Student: The target is a DUF2288 domain-containing protein from Gammaproteobacteria.

Target sequence: MTIRTDKENTVSLTDKLNLETARIHWREIERFFAAGKAIFVAPSLDLIAVATVLHEDNAAQLRTWMETSQVNAVTDDQAKEFAETDAELWALVLAPWVLVQPATPA

Starting binder sequence: SEEEALAAQNDRNSKLAEELFKEYGIANMSDEEFENFLEDFIENSGLSDEDTEEIVDILRLLYRMAVVERELKQ

Computed backbone of the complex, before any changes:
């Protein structure tokens, strides 16, 4: 007798990230920045794609983005600006990191 | 302008989500408790579908951030 169980459904990383991406104020992110866990993503990039590359440890792609300043740890100057403007940022969690992207294109 | 009206709507929804998160102690909920809260909120919010969806998205993010924080402290 074969007992049919529910198949273990592994929600794809992309699906999880889409469900957990939202626009929030910098004040909700600041503590992660203080812990060194906030990553800036340029508005020109797809936030989900960057998170996937980081999850897969694709060092070549990540290095390319870092060399062009499209992805970097949020700097003190960036954090100061976000705090001063009460910025809203697209954000997602890729534990232990929070990736943030400006919500309004420059 | 329309852009200013949409920004004001988004800001209002973000503030409401933050207020709900604090008021209901969502940071301390189990995953099951959180999903039950969301189901009830979606059913009973009294808001437009668009506003409800935006607030739910914000709550999911805030909840995941809280879970990550708890796990890092273990």
């Amino acid at each position: 007798m074969t007992i049919r169980t529910d198949k273990e459904n592994t929600v794809s990383l992309t699906d999880k990230l889409n469900l957990e991406t939202a626009r929030i104020h910098w004040r909700e992110i600041e503590r992660f920045f203080a812990a060194g866990k906030a990553i800036f993503v340029a508005p020109s990039l797809d936030l989900i794609a960057v998170a996937t590359v980081l999850h897969e440890d694709n060092a070549a792609q990540l290095r390319t983005w870092m060399e062009t300043s499209q992805v970097n740890a949020v700097t003190d100057d960036q954090a100061k600006e976000f705090a001063e403007t009460d910025a809203e940022l697209w954000a997602l969690v890729l534990a232990p990191w929070v990736l943030v992207q400006p919500a309004t294109p420059a | 302008s329309e852009e200013e009206a949409l920004a004001a709507q988004n800001d209002r929804n973000s503030k409401l989500a933050e207020e709900l998160f604090k008021e209901y102690g969502i940071a301390n909920m189990s995953d099951e408790e959180f999903e039950n809260f969301l189901e009830d909120f979606i059913e009973n919010s009294g808001l437009s579908d668009e506003d409800t969806e935006e607030i739910v998205d914000i709550l999911r993010l805030l909840y995941r951030m809280a879970v990550v924080e708890r796990e890092l402290k273990q």

Tutor: The structures and the effect of every substitution are computed predictions, not measurements.

Student: The first mutant changes binder Asp11 to Glu and Leu61 to Met. Asp11, on helix 1, hydrogen-bonds to target His25, while Leu61, on helix 3, rests against target Ala22, Ile24, Ala91 and Leu92. What happens?

Tutor: It is predicted to bind worse, so the starting design remains the reference, the best so far. The mutant's placement is too uncertain to show new contacts. Flexible methionine may fit that hydrophobic patch less well, but either substitution could be responsible.

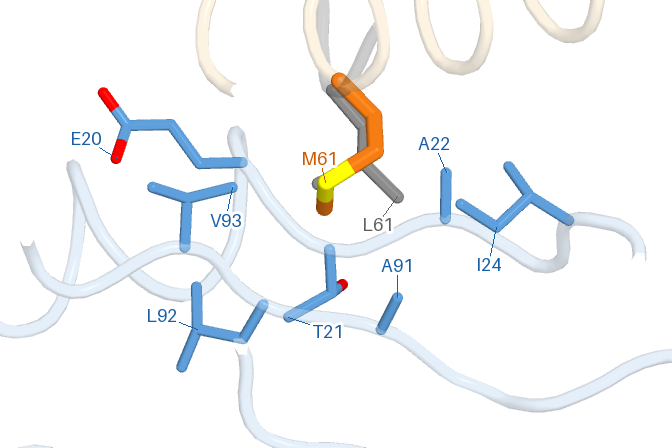
Leu61 to Met, with the old side chain gray, the new one orange and target residues, including Ala22, Ile24, Ala91 and Leu92, blue. These views use one predicted model apiece and draw its polar contacts as dashes; the text goes by what most predictions agree on, which may be fewer bonds.

Student: What about Asp11 to Glu with Val68 to Gly? On binder helix 3, Val68 touches target Ala95 and Pro96.

Tutor: Computed binding goes down sharply, and no reliable bound arrangement emerges. Glycine has no side chain to offer that target loop and tends to loosen helices, although this pair doesn't isolate its effect.

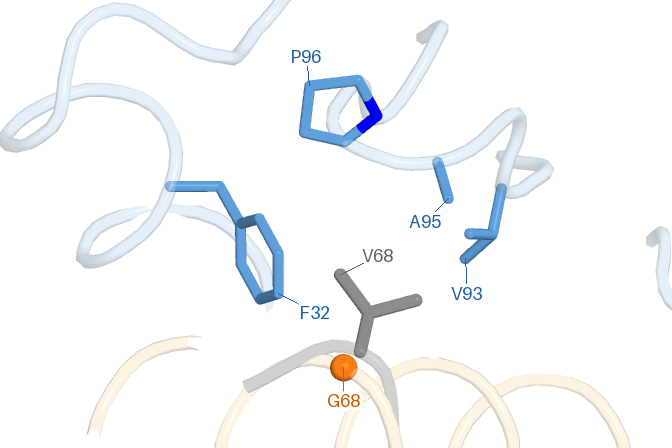
Val68 to Gly, overlaid on the reference pose, near target Phe32, Val93, Ala95 and Pro96.

Student: Binder Met65, also on helix 3, lies against target Ile24, Phe32, Val93 and Val98. How does Met65 to His fare?

Tutor: It is computed to be very unfavorable. Histidine's contacts can't be assigned, but a rigid, polar ring is probably a poor replacement for a pliable, nonpolar chain among these hydrophobic residues.

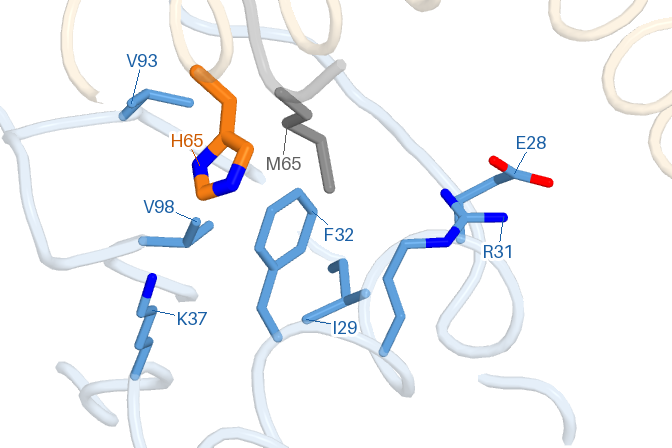
Met65 to His, with target residues including Ile29, Phe32, Val93 and Val98.

Student: Suppose Leu61 to Ile, at the target's Ala22 and Ile24 patch, comes with Glu69 to Gln. Binder Glu69, on helix 3, contacts target Phe32 and forms a salt bridge with target Arg31.

Tutor: That mutant is expected to be a much weaker binder, with no clear position on the target. Glutamine lacks the charge for the salt bridge, and isoleucine branches closer to the backbone than leucine. Either or both could matter.

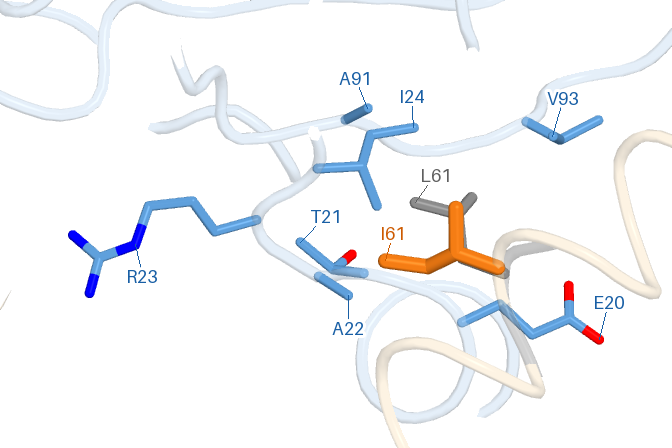
Leu61 to Ile, overlaid on the reference pose, near target Ala22, Ile24, Ala91 and Val93.

Student: Leu62, on binder helix 3, leans on target Glu28. What does Leu62 to Gly do?

Tutor: It is predicted to be strongly deleterious, and the complex becomes uncertain. Losing the Glu28 contact may be only part of the reason, since glycine could also destabilize the helix that carries most of the interface.

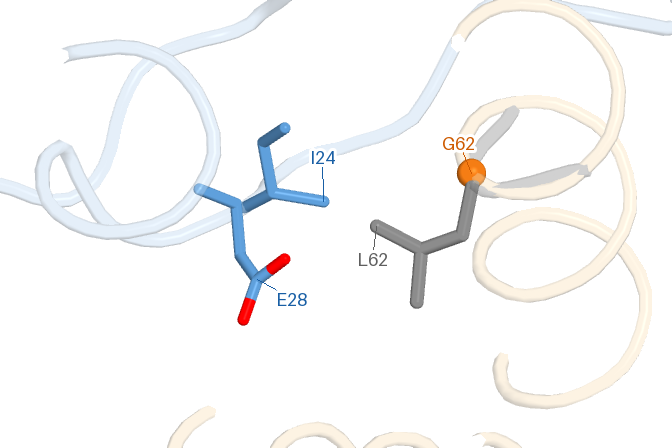
Leu62 to Gly, overlaid on the reference pose, beside target Ile24 and Glu28.

Student: And Glu69 to Phe alone, replacing the binder's partner for target Arg31 and Phe32?

Tutor: It is predicted to bind far worse. An aromatic ring could in principle stack against either residue, but there is no dependable structure to support that. Losing the charge opposite Arg31 likely hurts, and the added bulk may too.

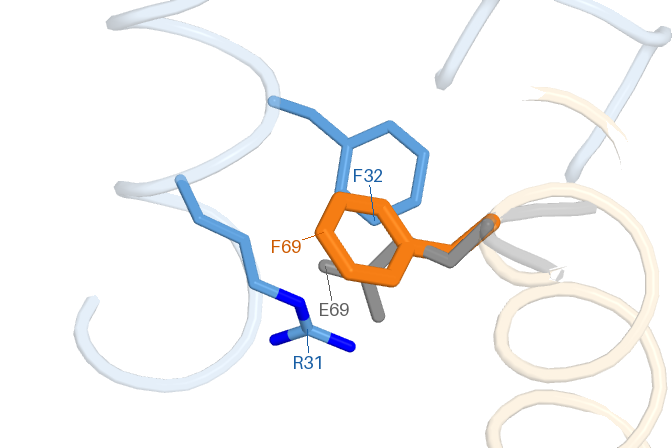
Glu69 to Phe, overlaid on the reference pose, beside target Arg31 and Phe32.

Student: How about Leu61 to Tyr, where leucine meets target Ala22, Ile24, Ala91 and Leu92?

Tutor: Computed binding drops steeply, leaving tyrosine's contacts undefined. That patch on the target's strands may have too little room for a large ring with a polar tip.

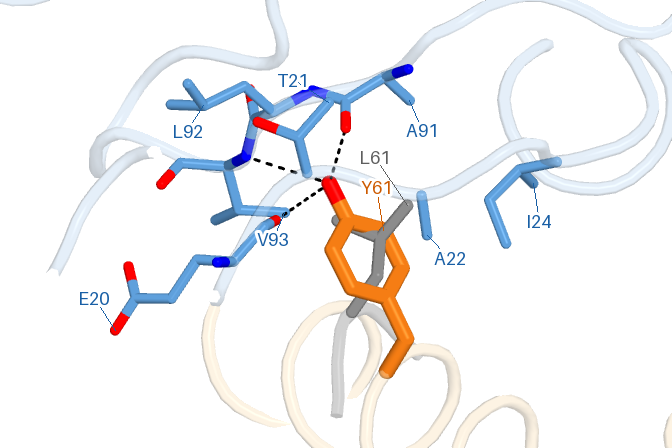
Leu61 to Tyr, with target residues including Ala22, Ile24, Ala91 and Leu92.

Student: Another mutant combines Asn10 to Arg and Val68 to Leu. Asn10, on binder helix 1, touches target Arg23, and Val68 touches target Ala95 and Pro96. What is the result?

Tutor: It is predicted to bind far better and becomes the reference, carrying both substitutions forward. Leu68 keeps the loop contacts and also reaches target Phe32 and Val93, plausibly filling hydrophobic space that valine leaves open. Arg10 lies against target Arg23 despite their like charges and forms a salt bridge with target Glu88. Meanwhile, binder Asp11 loses its hydrogen bond to target His25. Neither substitution can be credited alone.

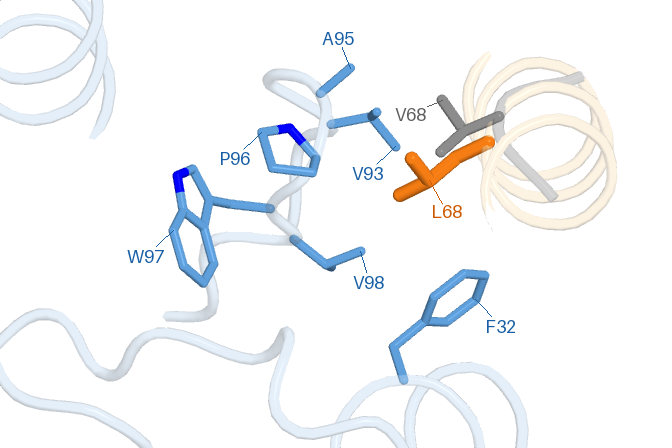
Val68 to Leu, with target residues including Phe32, Val93, Ala95 and Pro96.

Student: In this reference, binder Met65 contacts target Ile24, Ile29, Phe32 and Val93, and Glu69 still pairs with target Arg31. What about Met65 to Phe with Glu69 to Arg?

Tutor: The pair is computed to be highly unfavorable, and the binder can't be placed with confidence. Arginine would put a positive charge beside Arg31, while phenylalanine may be too rigid for methionine's space. Their effects can't be separated.

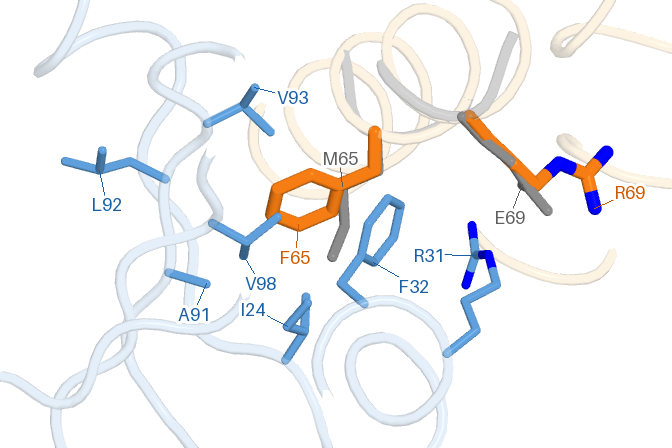
Met65 to Phe and Glu69 to Arg, overlaid on the reference pose, near target Ile24, Arg31, Phe32 and Val93.

Student: Take Leu68 to Ala with Glu71 to Arg. Leu68 sits among target Phe32, Val93, Ala95 and Pro96, while Glu71, on the same binder helix, only grazes Ala95.

Tutor: This is expected to be a far weaker binder, and its contacts are unresolved. Alanine is probably too short to cover leucine's patch, though the charge reversal at 71 may contribute.

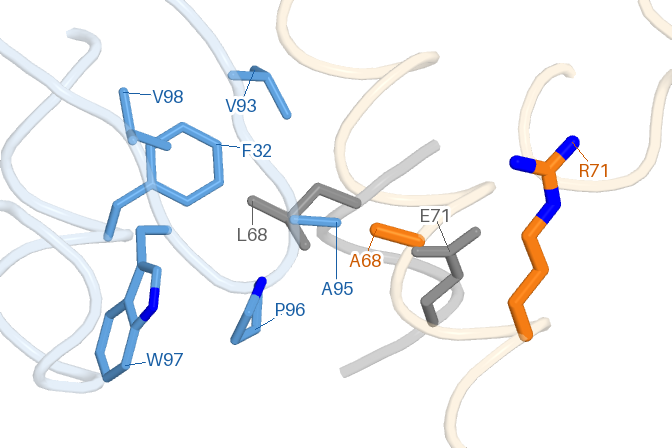
Leu68 to Ala and Glu71 to Arg, near target Phe32, Val93, Ala95 and Pro96.

Student: On binder helix 1, Glu18 forms a salt bridge with target Arg27 and touches the like-charged target Glu28. What does Glu18 to Asp do?

Tutor: It is predicted to be about neutral, so the reference keeps Glu18. The shorter aspartate loses the salt bridge and the packing but remains near Glu28's charge. That suggests the bridge adds little overall, perhaps because the neighboring repulsion offsets it.

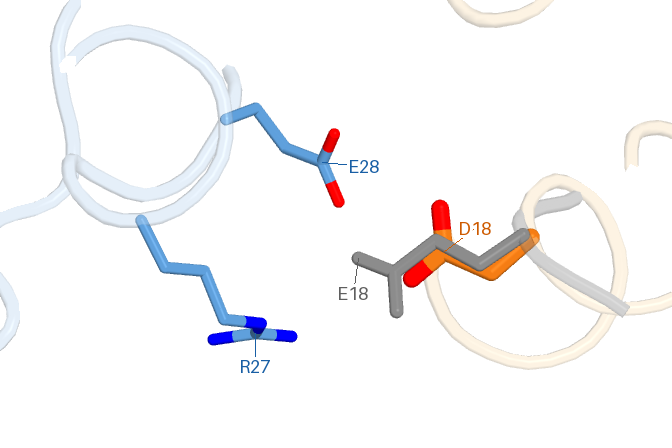
Glu18 to Asp, beside target Arg27 and Glu28.

Student: What does Leu61 to Tyr do with Arg10 and Leu68 in the binder? Leu61 still contacts target Ala22, Ile24, Ala91 and Leu92.

Tutor: Again it is predicted to be strongly deleterious, with no trustworthy bound structure. Gains elsewhere apparently can't make up for a poor fit here.

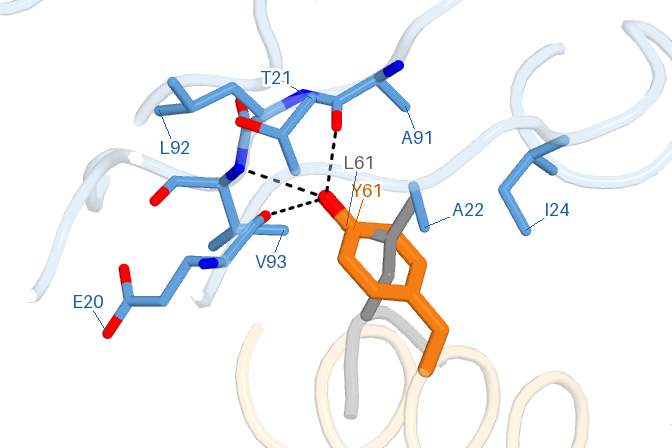
Leu61 to Tyr, near target Ala22, Ile24, Ala91 and Leu92.

Student: And Leu61 to His, against those same target residues?

Tutor: Computed binding falls a long way, and where histidine would sit is unclear. It is smaller than tyrosine, so bulk is unlikely to be the whole explanation. The patch seems to prefer both leucine's shape and its nonpolar character.

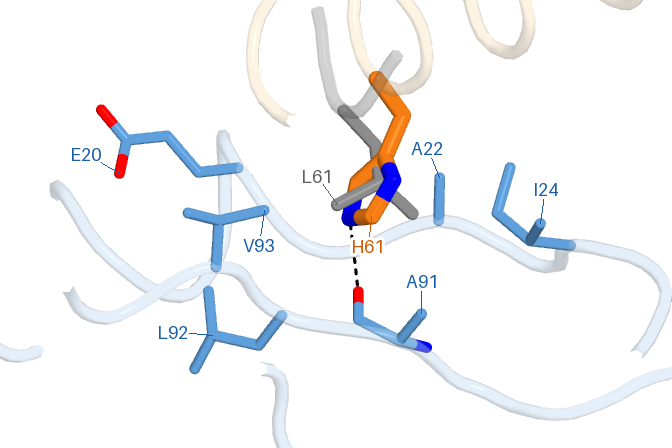
Leu61 to His, near target Ala22, Ile24, Ala91 and Leu92.

Student: Consider Asp11 to Glu with Arg70 to Lys, on binder helices 1 and 3. Neither old residue has a consistent target contact in this reference.

Tutor: The pair is predicted to be beneficial, and both substitutions enter the reference. Glu11 restores the hydrogen bond to target His25, although it lies near the like-charged target Glu88, and Lys70 makes no lasting contact. Glutamate's extra reach is the likelier explanation, but it isn't isolated. The earlier mutants containing Glu11 may therefore suffer from their other substitutions, though their background also differs.

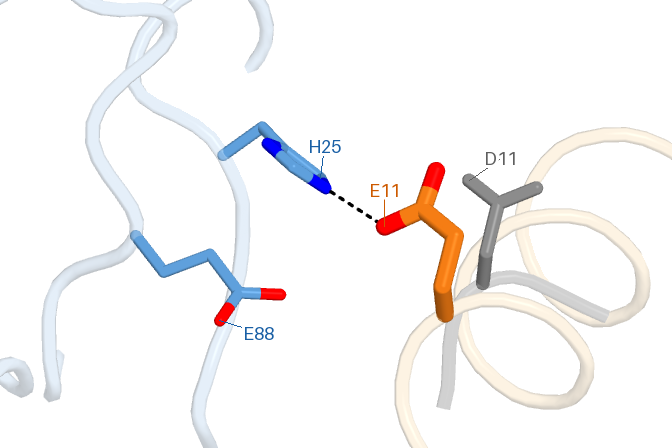
Asp11 to Glu, beside target His25 and Glu88.

Student: Binder Asp57, on helix 3, just brushes target Leu19 and Ala22. How does Asp57 to Arg fare?

Tutor: Computed binding goes up, making this mutant the reference. Arg57 hydrogen-bonds to the backbone of target Asn18 and Thr21. Nearby, binder Ile58 gains contact with target Ala22, and binder Arg60 with target Leu19 and Glu20. Arginine is long and, unlike aspartate, can donate hydrogen bonds to backbone carbonyls, which may settle this stretch of helix against the target.

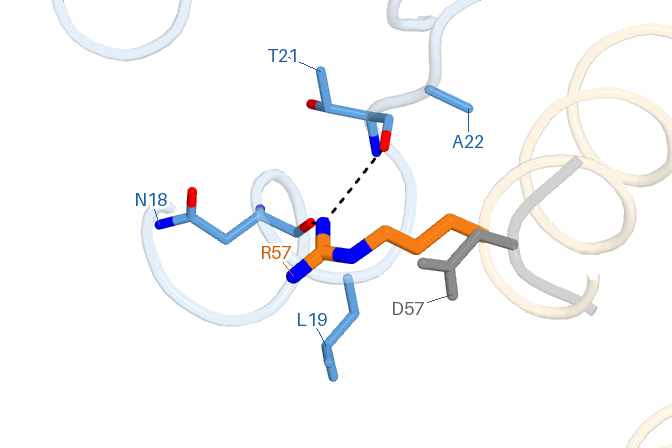
Asp57 to Arg, with target Asn18, Leu19, Thr21 and Ala22.

Student: What about Ile26 to Leu, in a binder loop, with Lys73 to Asn, on helix 3? Neither old residue steadily touches the target.

Tutor: Computed binding is essentially unchanged, and the reference stays as it is. The new residues don't engage the target either, which probably explains it.

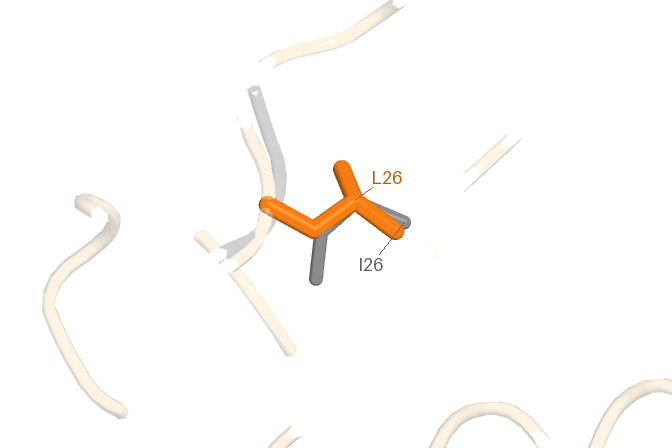
Ile26 to Leu, with no target residue close enough to be drawn.

Student: And Glu69 to Leu? Binder Glu69 still lies against target Arg31 and Phe32, with its salt bridge to Arg31.

Tutor: It is predicted to bind worse, so Glu69 stays. Leucine keeps contact with both residues but loses the salt bridge. This suggests the negative charge itself matters, consistent with the mutants carrying glutamine, phenylalanine or arginine here.

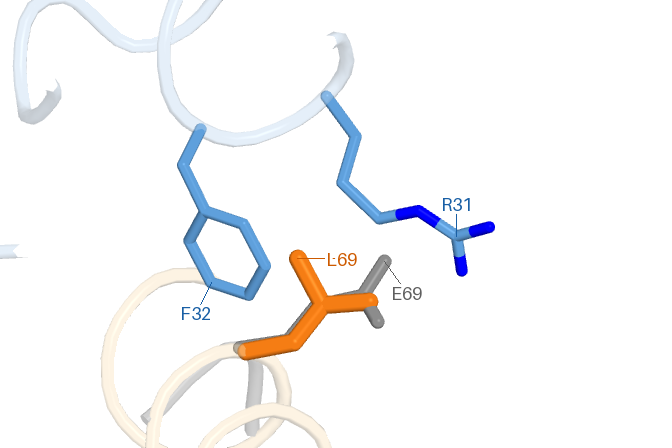
Glu69 to Leu, beside target Arg31 and Phe32.

Student: Which design ranks highest overall?

Tutor: The one carrying Asn10 to Arg, Asp11 to Glu, Asp57 to Arg, Val68 to Leu and Arg70 to Lys. It is predicted to bind far better than the start, with a confidently modelled interface.

Final binder sequence: SEEEALAAQRERNSKLAEELFKEYGIANMSDEEFENFLEDFIENSGLSDEDTEEIVRILRLLYRMAVLEKELKQ

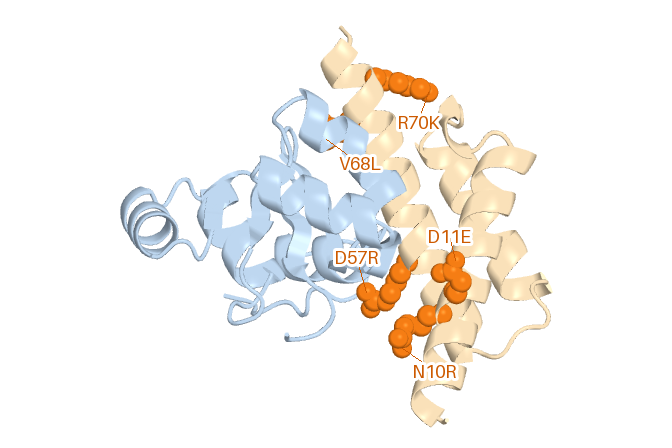
The whole final complex, with the target pale blue, the binder pale orange and side chains that differ from the start as orange spheres.

Student: So what does this target want from a binder?

Tutor: The predictions favor a well-fitted nonpolar face on binder helix 3. Leu61 covers target Ala22, Ile24, Ala91 and Leu92, and Met65 meets target Ile24 and Phe32. Leu68 spans target Phe32, Val93, Ala95 and Pro96, though its advantage over smaller residues is inferred from paired substitutions.

Around that face, they favor a negative charge at binder position 69 for target Arg31, and a long hydrogen-bond donor at 57 for the target backbone at Asn18 and Thr21. Binder Arg64 pairs with target Glu20, but no mutant tests it. On helix 1, the support for Arg10 and Glu11 is less direct. Glu11 reaches target His25, while Arg10 touches target Arg23 but lacks its bridge to target Glu88 in the final complex. Binder position 18 tolerates either acidic residue.

The predictions argue against polar rings at binder positions 61 and 65, glycine at 62, removing the negative charge at 69 and, probably, small side chains at 68.